# Fitting a helical minibinder to RecX

A tryptophan sits on a loop of the target, *Haemophilus influenzae* RecX, offering a broad aromatic face among mostly polar neighbours. The starting design, a 69-residue minibinder, lays a long first helix across this region, while its second helix reaches the tryptophan and a nearby lysine.

Target sequence: MSSLAFNYIVNLLSRREYSEFELRNKMQEKNFSEEEIDEALSRCQAKNWQSDRRFSENYLNSRVQKGYGVGRIRQELRQLKGVSSDIIDEVLMESEIDWYEMAENLLRKKFPNYNEQQTPKMKQKIWQYMLSHGFRSDEFADLIGQNQSEWD

Starting binder: PSKEEEEKEKIYIAELLLIIMLRRVREEPDKAIFKAKMFGPSKEDLEEALKKIKKIIKDGLEDIEEALQ

A model of the two together, with the target as the first chain:
């Protein structure tokens, strides 16, 4: 009943969730044939032991807790983890995450004075930091210096 | 492979399946707590989490029993 390919993949899955793409890469590195890989993955997916959707849900929650924005998470799931765009879109939609709130949380943590008057150099630093974390400018830009009084 | 070797492999696979089941069960409260922090507590969300946990355990126990046969 068991094969070496199947036993290998079950062992990996006992340690954490994996995307199908990640598992294919690891199994190819171990020189399993494409036929062996397909058969083992099909068995695990039929039993729901492996699921790109479940992997993506777990990945999303982990990356959000580390302060990453939607743009970076989409890119990582698609480009690094090989998850289909349809699954990524579904997972993001069902999560109902408020990315504007997430952006403010990161700003508060990393730049405690973000809402006070900022020099142009500091504004650029904050912008670059937030963009590098995958947030869109409309999610954070209006928060920078928001406490500036129209009477100042 | 001997009958003894086949039995040891079945036990090993069953142990891995148990670990998979428990890991998945453990992940559901973390998801529910995260959702409650974002949107506030919800009876419906808790009932959904419990339903998922029950299914994970039921399916996992069936898989383990099958592996040992």
């Amino acid at each position: 009943m068991s094969s070496l390919a199947f036993n290998y993949i079950v062992n990996l899955l006992s340690r954490r969730e994996y995307s199908e793409f990640e598992l294919r890469n690891k199994m190819q590195e171990k020189n399993f044939s494409e036929e062996e890989i397909d058969e083992a993955l099909s068995r695990c997916q039929a039993k729901n032991w492996q699921s790109d959707r479940r992997f993506s849900e777990n990945y999303l929650n982990s990356r959000v807790q580390k302060g990453y924005g939607v743009g970076r998470i989409r890119q990582e799931l698609r480009q690094l983890k090989g998850v289909s765009s349809d699954i990524i879109d579904e997972v993001l939609m069902e999560s109902e995450i408020d990315w504007y709130e997430m952006a403010e949380n990161l700003l508060r943590k990393k730049f405690p004075n973000y809402n006070e008057q900022q020099t142009p150099k500091m504004k650029q630093k904050i912008w670059q930091y937030m963009l590098s974390h995958g947030f869109r400018s409309d999610e954070f830009a209006d928060l920078i210096g928001q406490n500036q009084s129209e009477w100042d | 492979p001997s009958k003894e070797e086949e039995e040891k492999e079945k036990i090993y696979i069953a142990e891995l399946l148990l670990i998979i089941m428990l890991r998945r069960v453990r992940e559901e409260p973390d998801k529910a707590i995260f959702k409650a922090k974002m949107f506030g507590p919800s009876k419906e969300d808790l009932e959904e989490a419990l339903k998922k946990i029950k299914k994970i355990i039921k399916d996992g126990l069936e898989d383990i029993e099958e592996a040992l046969q």

Every complex described here is a computer model, so the outcomes are predictions and not measurements. Each candidate is compared with the parent, the best design so far, which stays in place unless a candidate improves on it. Target residues are labelled RecX; all others are the binder's.

## The long helix and its partners

Problem: Glu9 to Thr, Ile20 to Phe, Arg23 to Phe and Phe34 to Gln come together. Glu9 hydrogen-bonds to RecX Ser2 and Asn7, Ile20 rests on RecX Leu13 and Ser14, Arg23 pairs with RecX Glu17, and Phe34 covers RecX Asn61, Val64 and Gln65. What follows?

Solution: The candidate is predicted to bind far more weakly, with no reliable placement. Crowding at position 20 and the missing salt bridge are both plausible causes.

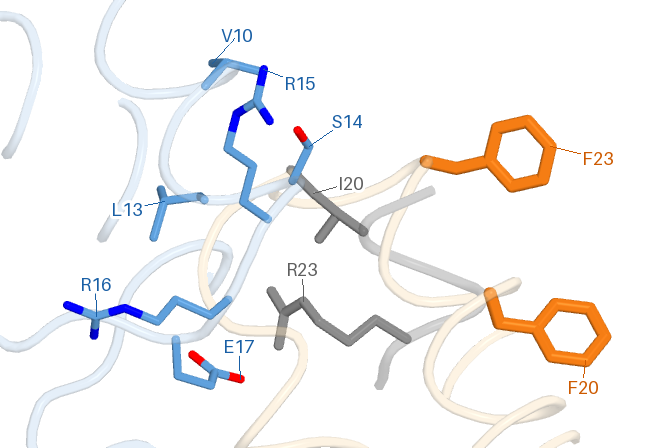
Arg23 to Phe and Ile20 to Phe, overlaid on the parent's pose near RecX Leu13, Ser14 and Glu17, with old side chains gray, new ones orange and target residues blue. Dashes in these pictures mark polar contacts in a single prediction; the description keeps to bonds found in a majority of the models.

Problem: What about Leu17 to Phe, Ile20 to Thr, Glu27 to Arg and Glu66 to His? Leu17 lies against RecX Trp49, Ile20 against RecX Leu13, Glu27 hydrogen-bonds to RecX Asn58, and Glu66 pairs with RecX Lys47.

Solution: These changes are expected to reduce affinity sharply. The model finds no settled complex, perhaps because nonpolar packing and a charge pair are disturbed together.

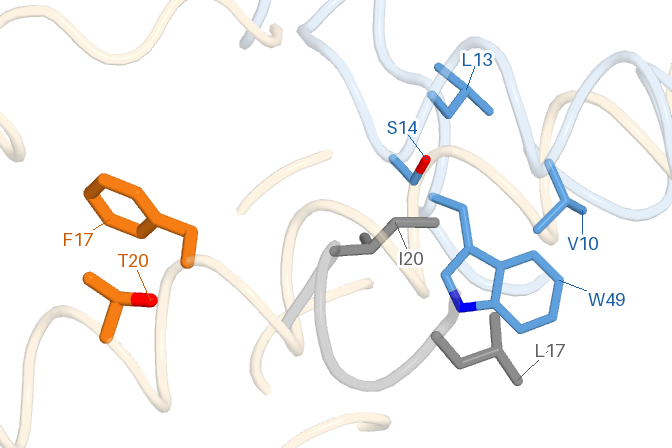
Ile20 to Thr and Leu17 to Phe, overlaid on the parent's pose beside RecX Leu13 and Trp49.

Problem: Consider Glu9 to Ile, Leu17 to Met, Phe39 to Trp and Asp63 to Glu. Glu9 bonds to RecX Asn7, Leu17 and Asp63 meet RecX Trp49, and Phe39 touches RecX Glu96. How does this fare?

Solution: It is predicted to bind much more weakly, and its position is uncertain. Isoleucine cannot make Glu9's hydrogen bonds, and the other side chains may fit poorly.

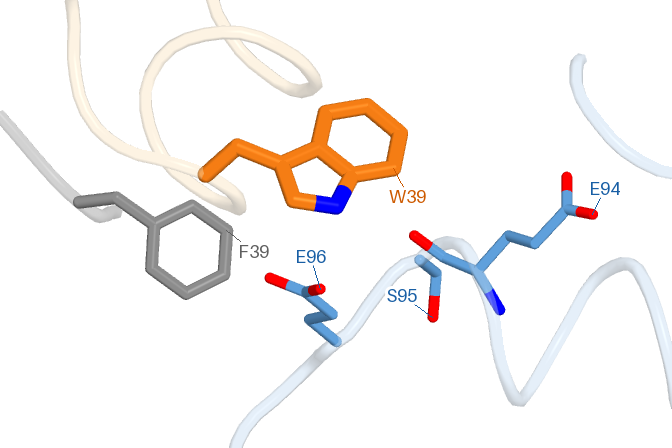
Phe39 to Trp, overlaid on the parent's pose near RecX Ser95 and Glu96.

Problem: Glu9 bonds to RecX Ser2 and Asn7, and Ile19 leans on RecX Ser14. What do Glu9 to Asn and Ile19 to Phe do?

Solution: The pair is expected to reduce affinity greatly, leaving no dependable pose. Asparagine can still hydrogen-bond, so the bulky ring is a reasonable but unproven suspect.

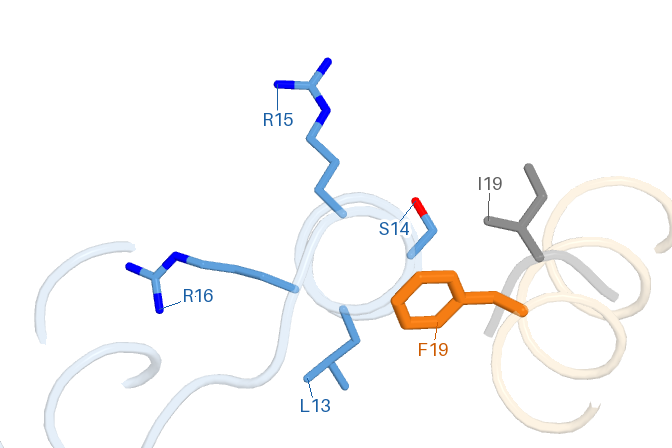
Ile19 to Phe beside RecX Ser14 and Arg15.

Problem: Take Glu9 to Gln, Ile20 to Met, Glu27 to Ser and Asp63 to Leu. The old residues contact RecX Asn7, Leu13, Asn58 and Lys47, respectively. What is the effect?

Solution: This candidate is predicted to bind far more weakly and lacks a trustworthy pose. Leucine can reproduce neither Asp63's salt bridge nor its hydrogen bond to RecX Trp49, which may contribute.

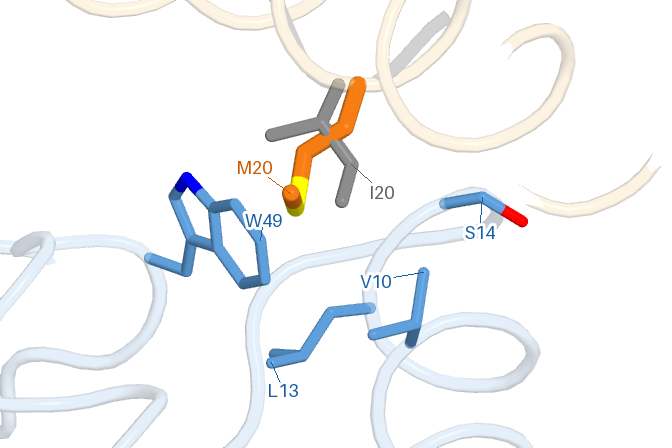
Ile20 to Met among RecX Val10, Leu13, Ser14 and Trp49.

## The Val64 patch and the Lys47 edge of RecX

Problem: Phe34 spans RecX Asn61, Val64 and Gln65, while Glu66 pairs with RecX Lys47. How do Phe34 to Tyr and Glu66 to Gly compare?

Solution: Together they are expected to reduce affinity. Tyr34 keeps only RecX Gln65, and Gly66 has no lasting contact. The added hydroxyl may displace the ring, while glycine gives up a charge and tends to destabilize helices.

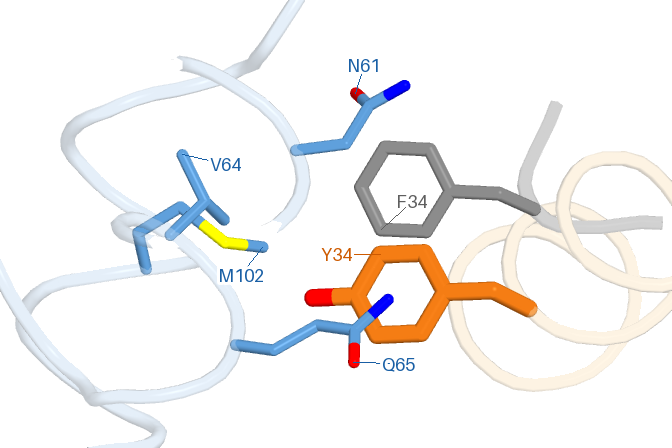
Phe34 to Tyr near RecX Asn61, Val64 and Gln65.

Problem: What happens with Leu16 to Ile, Glu27 to Leu, Phe39 to Glu and Asp63 to Met? Leu16 touches RecX Val10 and Asn11; the others meet RecX Asn58, Glu96 and Lys47, respectively.

Solution: The binder is predicted to bind much more weakly, with no convincing arrangement. Two polar contacts become impossible, and Glu39 might repel RecX Glu96.

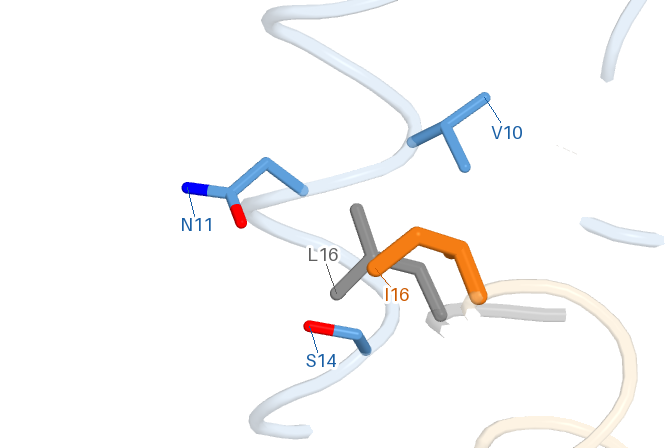
Leu16 to Ile beside RecX Val10, Asn11 and Ser14.

Problem: Glu9 to Asn now accompanies Asp63 to Glu. Glu9 bonds to RecX Ser2 and Asn7; Asp63 pairs with RecX Lys47 and hydrogen-bonds to RecX Trp49. What results?

Solution: The candidate is predicted to bind more weakly. Asn9 keeps only the bond to RecX Asn7. Glu63 touches both old partners but loses its salt bridge and hydrogen bond, suggesting that an extra carbon misplaces the carboxylate.

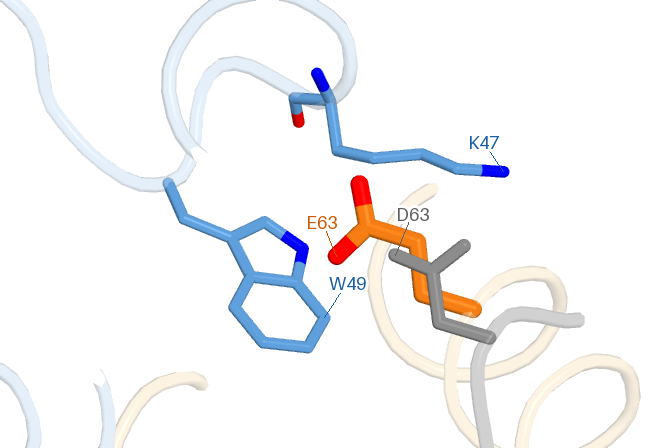
Asp63 to Glu beside RecX Lys47 and Trp49.

## The centre of the interface

Problem: Ile20, Arg23, Phe39 and Glu66 contact RecX Leu13, Glu17, Glu96 and Lys47, respectively. What comes of Ile20 to Val, Arg23 to Asp, Phe39 to Asn and Glu66 to Tyr?

Solution: The set is expected to reduce affinity steeply, and no credible pose emerges. Asp23 would face RecX Glu17 with a like charge, one of several possible causes.

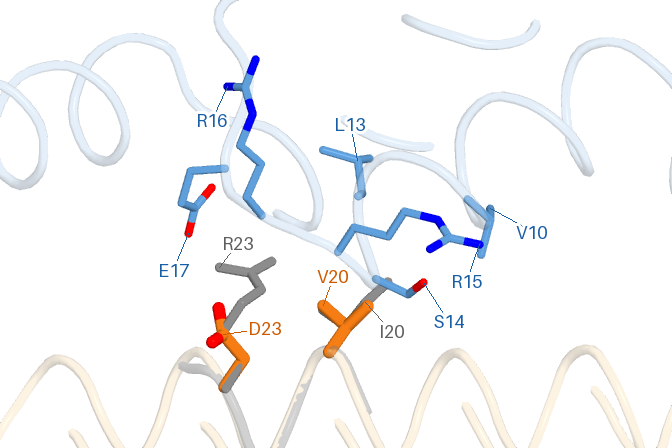
Arg23 to Asp and Ile20 to Val, overlaid on the parent's pose near RecX Leu13 and Glu17.

Problem: Leu16 rests on RecX Val10 and Asn11. Arg24 bonds to the backbone of RecX Asn48 and lies against RecX Arg54. What do Leu16 to Asn and Arg24 to Met bring?

Solution: This candidate is predicted to bind more tightly and becomes the parent. Asn16 still touches RecX Val10 and hydrogen-bonds to RecX Asn11 and Ser14. Met24 keeps the packing against RecX Arg54 without a competing positive charge. Either change, or both, could explain the gain.

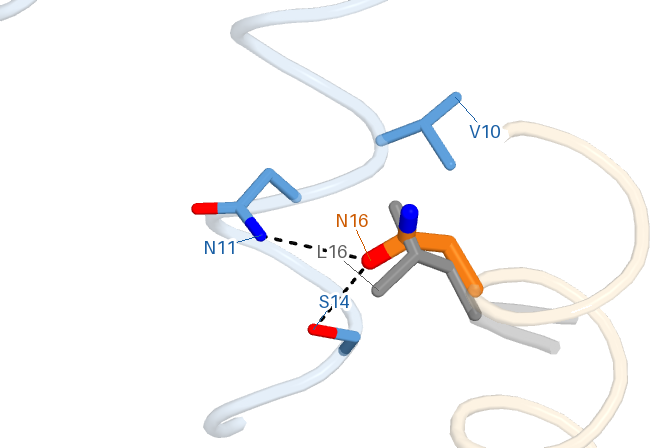
Leu16 to Asn beside RecX Val10, Asn11 and Ser14.

Problem: Try Glu6 to Leu, Tyr12 to Thr, Ile20 to Glu and Asp63 to Ala. In this parent they touch RecX Met1, Asn7, Leu13 and Trp49, respectively. What is the outcome?

Solution: The design is predicted to bind far more weakly and cannot be placed with confidence. Burying a charge against RecX Leu13 is probably costly, as is removing Asp63's carboxylate.

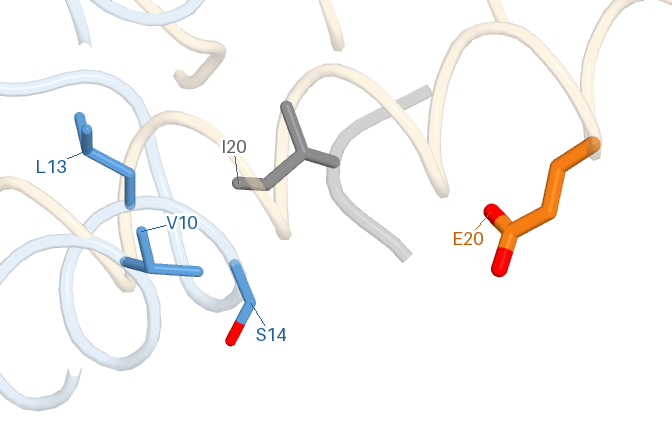
Ile20 to Glu, overlaid on the parent's pose near RecX Val10, Leu13 and Ser14.

Problem: Leu17 contacts RecX Trp49, and Glu27 bonds to RecX Asn58 while lying near RecX Glu17. How do Leu17 to Gly and Glu27 to Arg fare?

Solution: They are expected to reduce affinity substantially. Gly17 only grazes the tryptophan, and Asp63 loses its hydrogen bond there. Arg27 gains a salt bridge with RecX Glu57 but sits close to positive RecX Arg54. The new bridge apparently cannot offset these costs.

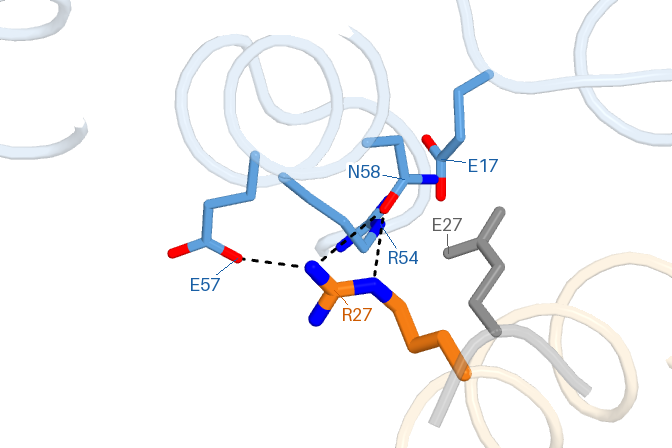
Glu27 to Arg among RecX Glu17, Arg54, Glu57 and Asn58.

Problem: Met24 lies along RecX Arg54, and Lys31 now pairs with RecX Glu57. What follows from Met24 to Gln and Lys31 to His?

Solution: The candidate is predicted to bind more weakly. Gln24 merely brushes RecX Asn48, Trp49 and Arg54, while His31 trades the salt bridge for a hydrogen bond to RecX Asn58. Looser packing at position 24 may be part of the reason.

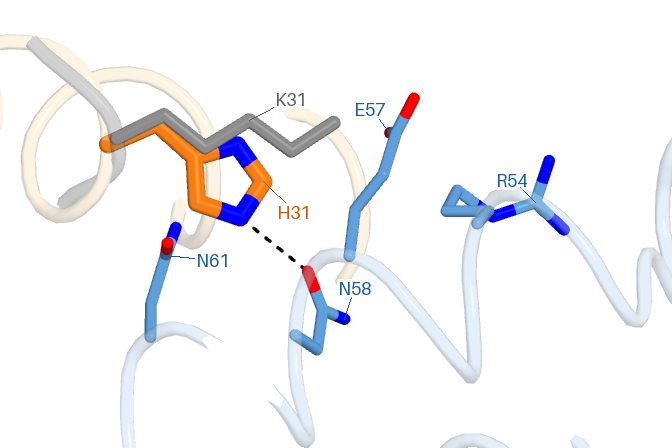
Lys31 to His near RecX Glu57 and Asn58.

Problem: Leu17 touches RecX Trp49. Arg23 pairs with RecX Glu17 and bonds to the backbones of RecX Leu13 and Arg16. What about Leu17 to Met with Arg23 to Tyr?

Solution: The pair is expected to reduce affinity severely, with no reliable complex. Tyrosine probably cannot replace arginine's charge and multiple hydrogen-bond donors, though Met17 may share the blame.

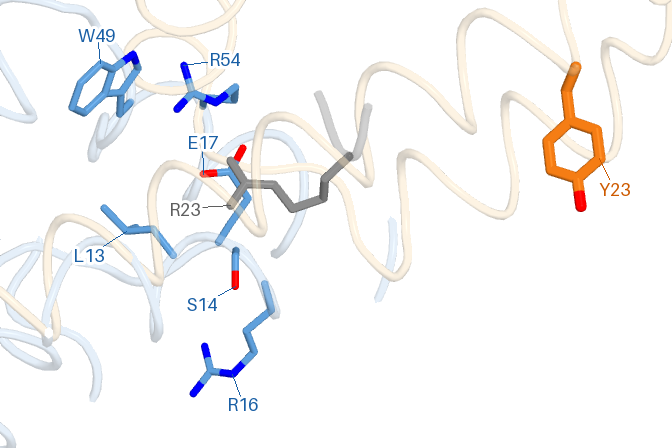
Arg23 to Tyr, overlaid on the parent's pose near RecX Leu13, Arg16 and Glu17.

## The periphery and the ends of the long helix

Problem: Neither Asp45, on the second helix, nor the terminal Gln69 steadily touches RecX. What do Asp45 to Asn and Gln69 to Ser do?

Solution: This candidate is predicted to bind more tightly, and both changes are carried forward. Neither new residue makes a steady contact, so the interface offers no explanation.

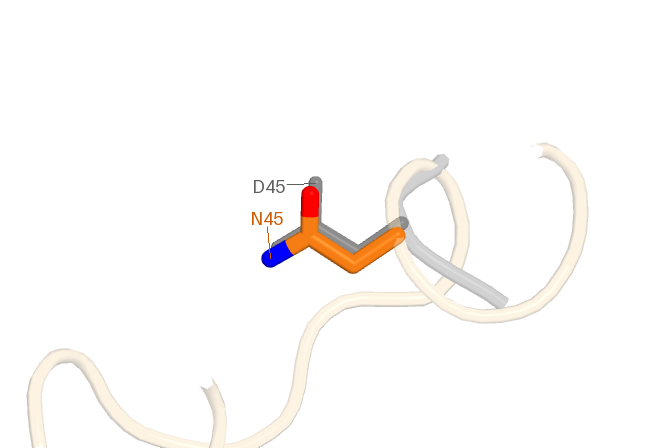
Asp45 to Asn, with no target residue close enough to draw.

Problem: Next come Glu6 to Ile, Glu9 to Asn, Lys51 to Arg and Lys52 to Asn. Only Glu9 has steady partners here, RecX Ser2 and Asn7. What is the effect?

Solution: The combination is expected to enhance affinity and becomes the parent. Asn9 bonds to RecX Asn7, and the other three stay out of steady contact. Met38 gains packing on RecX Val64, while Lys31 loses its salt bridge. The cause is unclear, especially since Asn9 also appeared in less successful candidates.

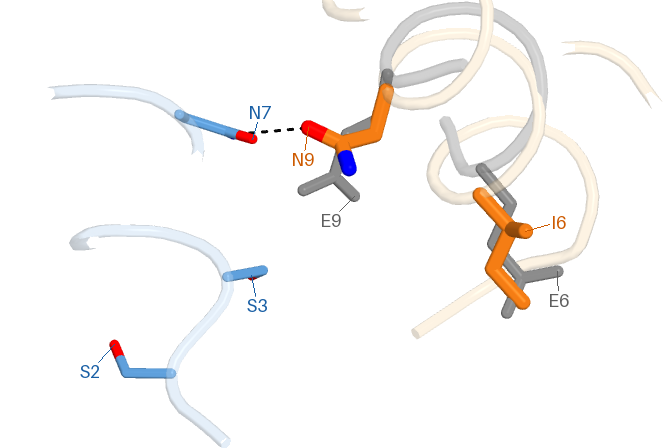
Glu9 to Asn and Glu6 to Ile near RecX Ser2, Ser3 and Asn7.

Problem: Phe34 covers RecX Asn61, Val64 and Gln65, and Lys37 just reaches RecX Gln65. How do Phe34 to Glu and Lys37 to Asn fare?

Solution: The candidate is predicted to bind much more weakly. Glu34 hydrogen-bonds to RecX Asn61 but leaves RecX Val64, Asn37 has no steady partner, and Met38 loses RecX Met102. A hydrogen bond seems poor compensation for nonpolar packing here.

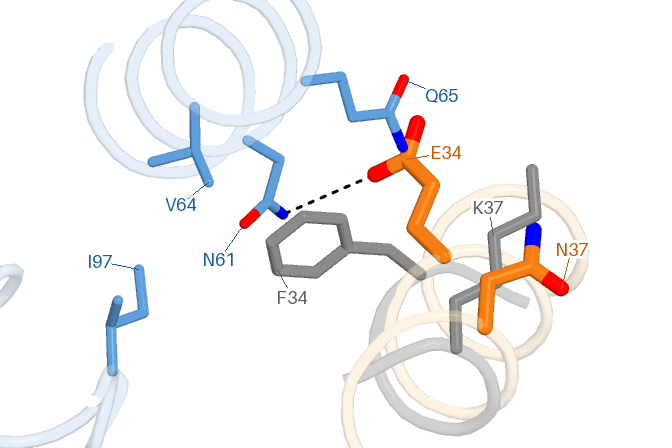
Phe34 to Glu and Lys37 to Asn near RecX Asn61, Val64, Gln65 and Ile97.

## What RecX asks of a binder

The best design carries Glu6 to Ile, Glu9 to Asn, Leu16 to Asn, Arg24 to Met, Asp45 to Asn, Lys51 to Arg, Lys52 to Asn and Gln69 to Ser. It is predicted to bind far more tightly than the start, with a confidently modelled interface.

Final binder: PSKEEIEKNKIYIAENLLIIMLRMVREEPDKAIFKAKMFGPSKENLEEALRNIKKIIKDGLEDIEEALS

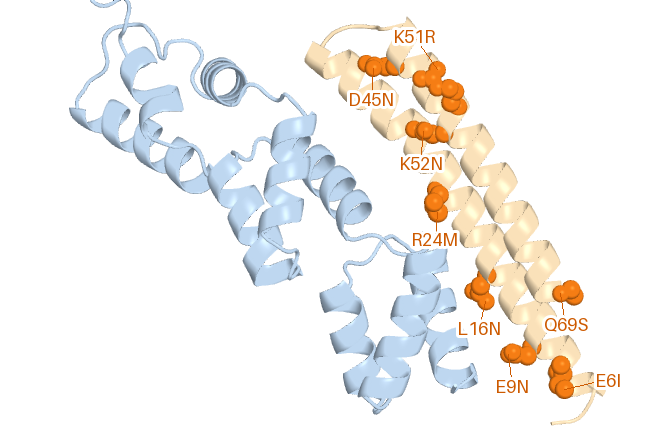
The final complex, with RecX pale blue, the binder pale orange and side chains that differ from the start as orange spheres.

Because changes always came in groups, individual preferences are inferences. The predictions favor aliphatic Leu17 and Ile20 against RecX Trp49 and Leu13, and nonpolar Phe34 and Met38 over RecX Val64. They favor Arg23 bonding to RecX Glu17 and the nearby backbone, with short, acidic Asp63 at RecX Lys47 and Trp49, supported by Glu66. A small amide at position 16 suits RecX Asn11 and Ser14, while neutral Met24 and acidic Glu27 suit RecX Arg54.

They argue against adding positive charge beside RecX Arg54, putting polar groups at positions 20 or 34, shrinking Leu17, and replacing Arg23 or Asp63.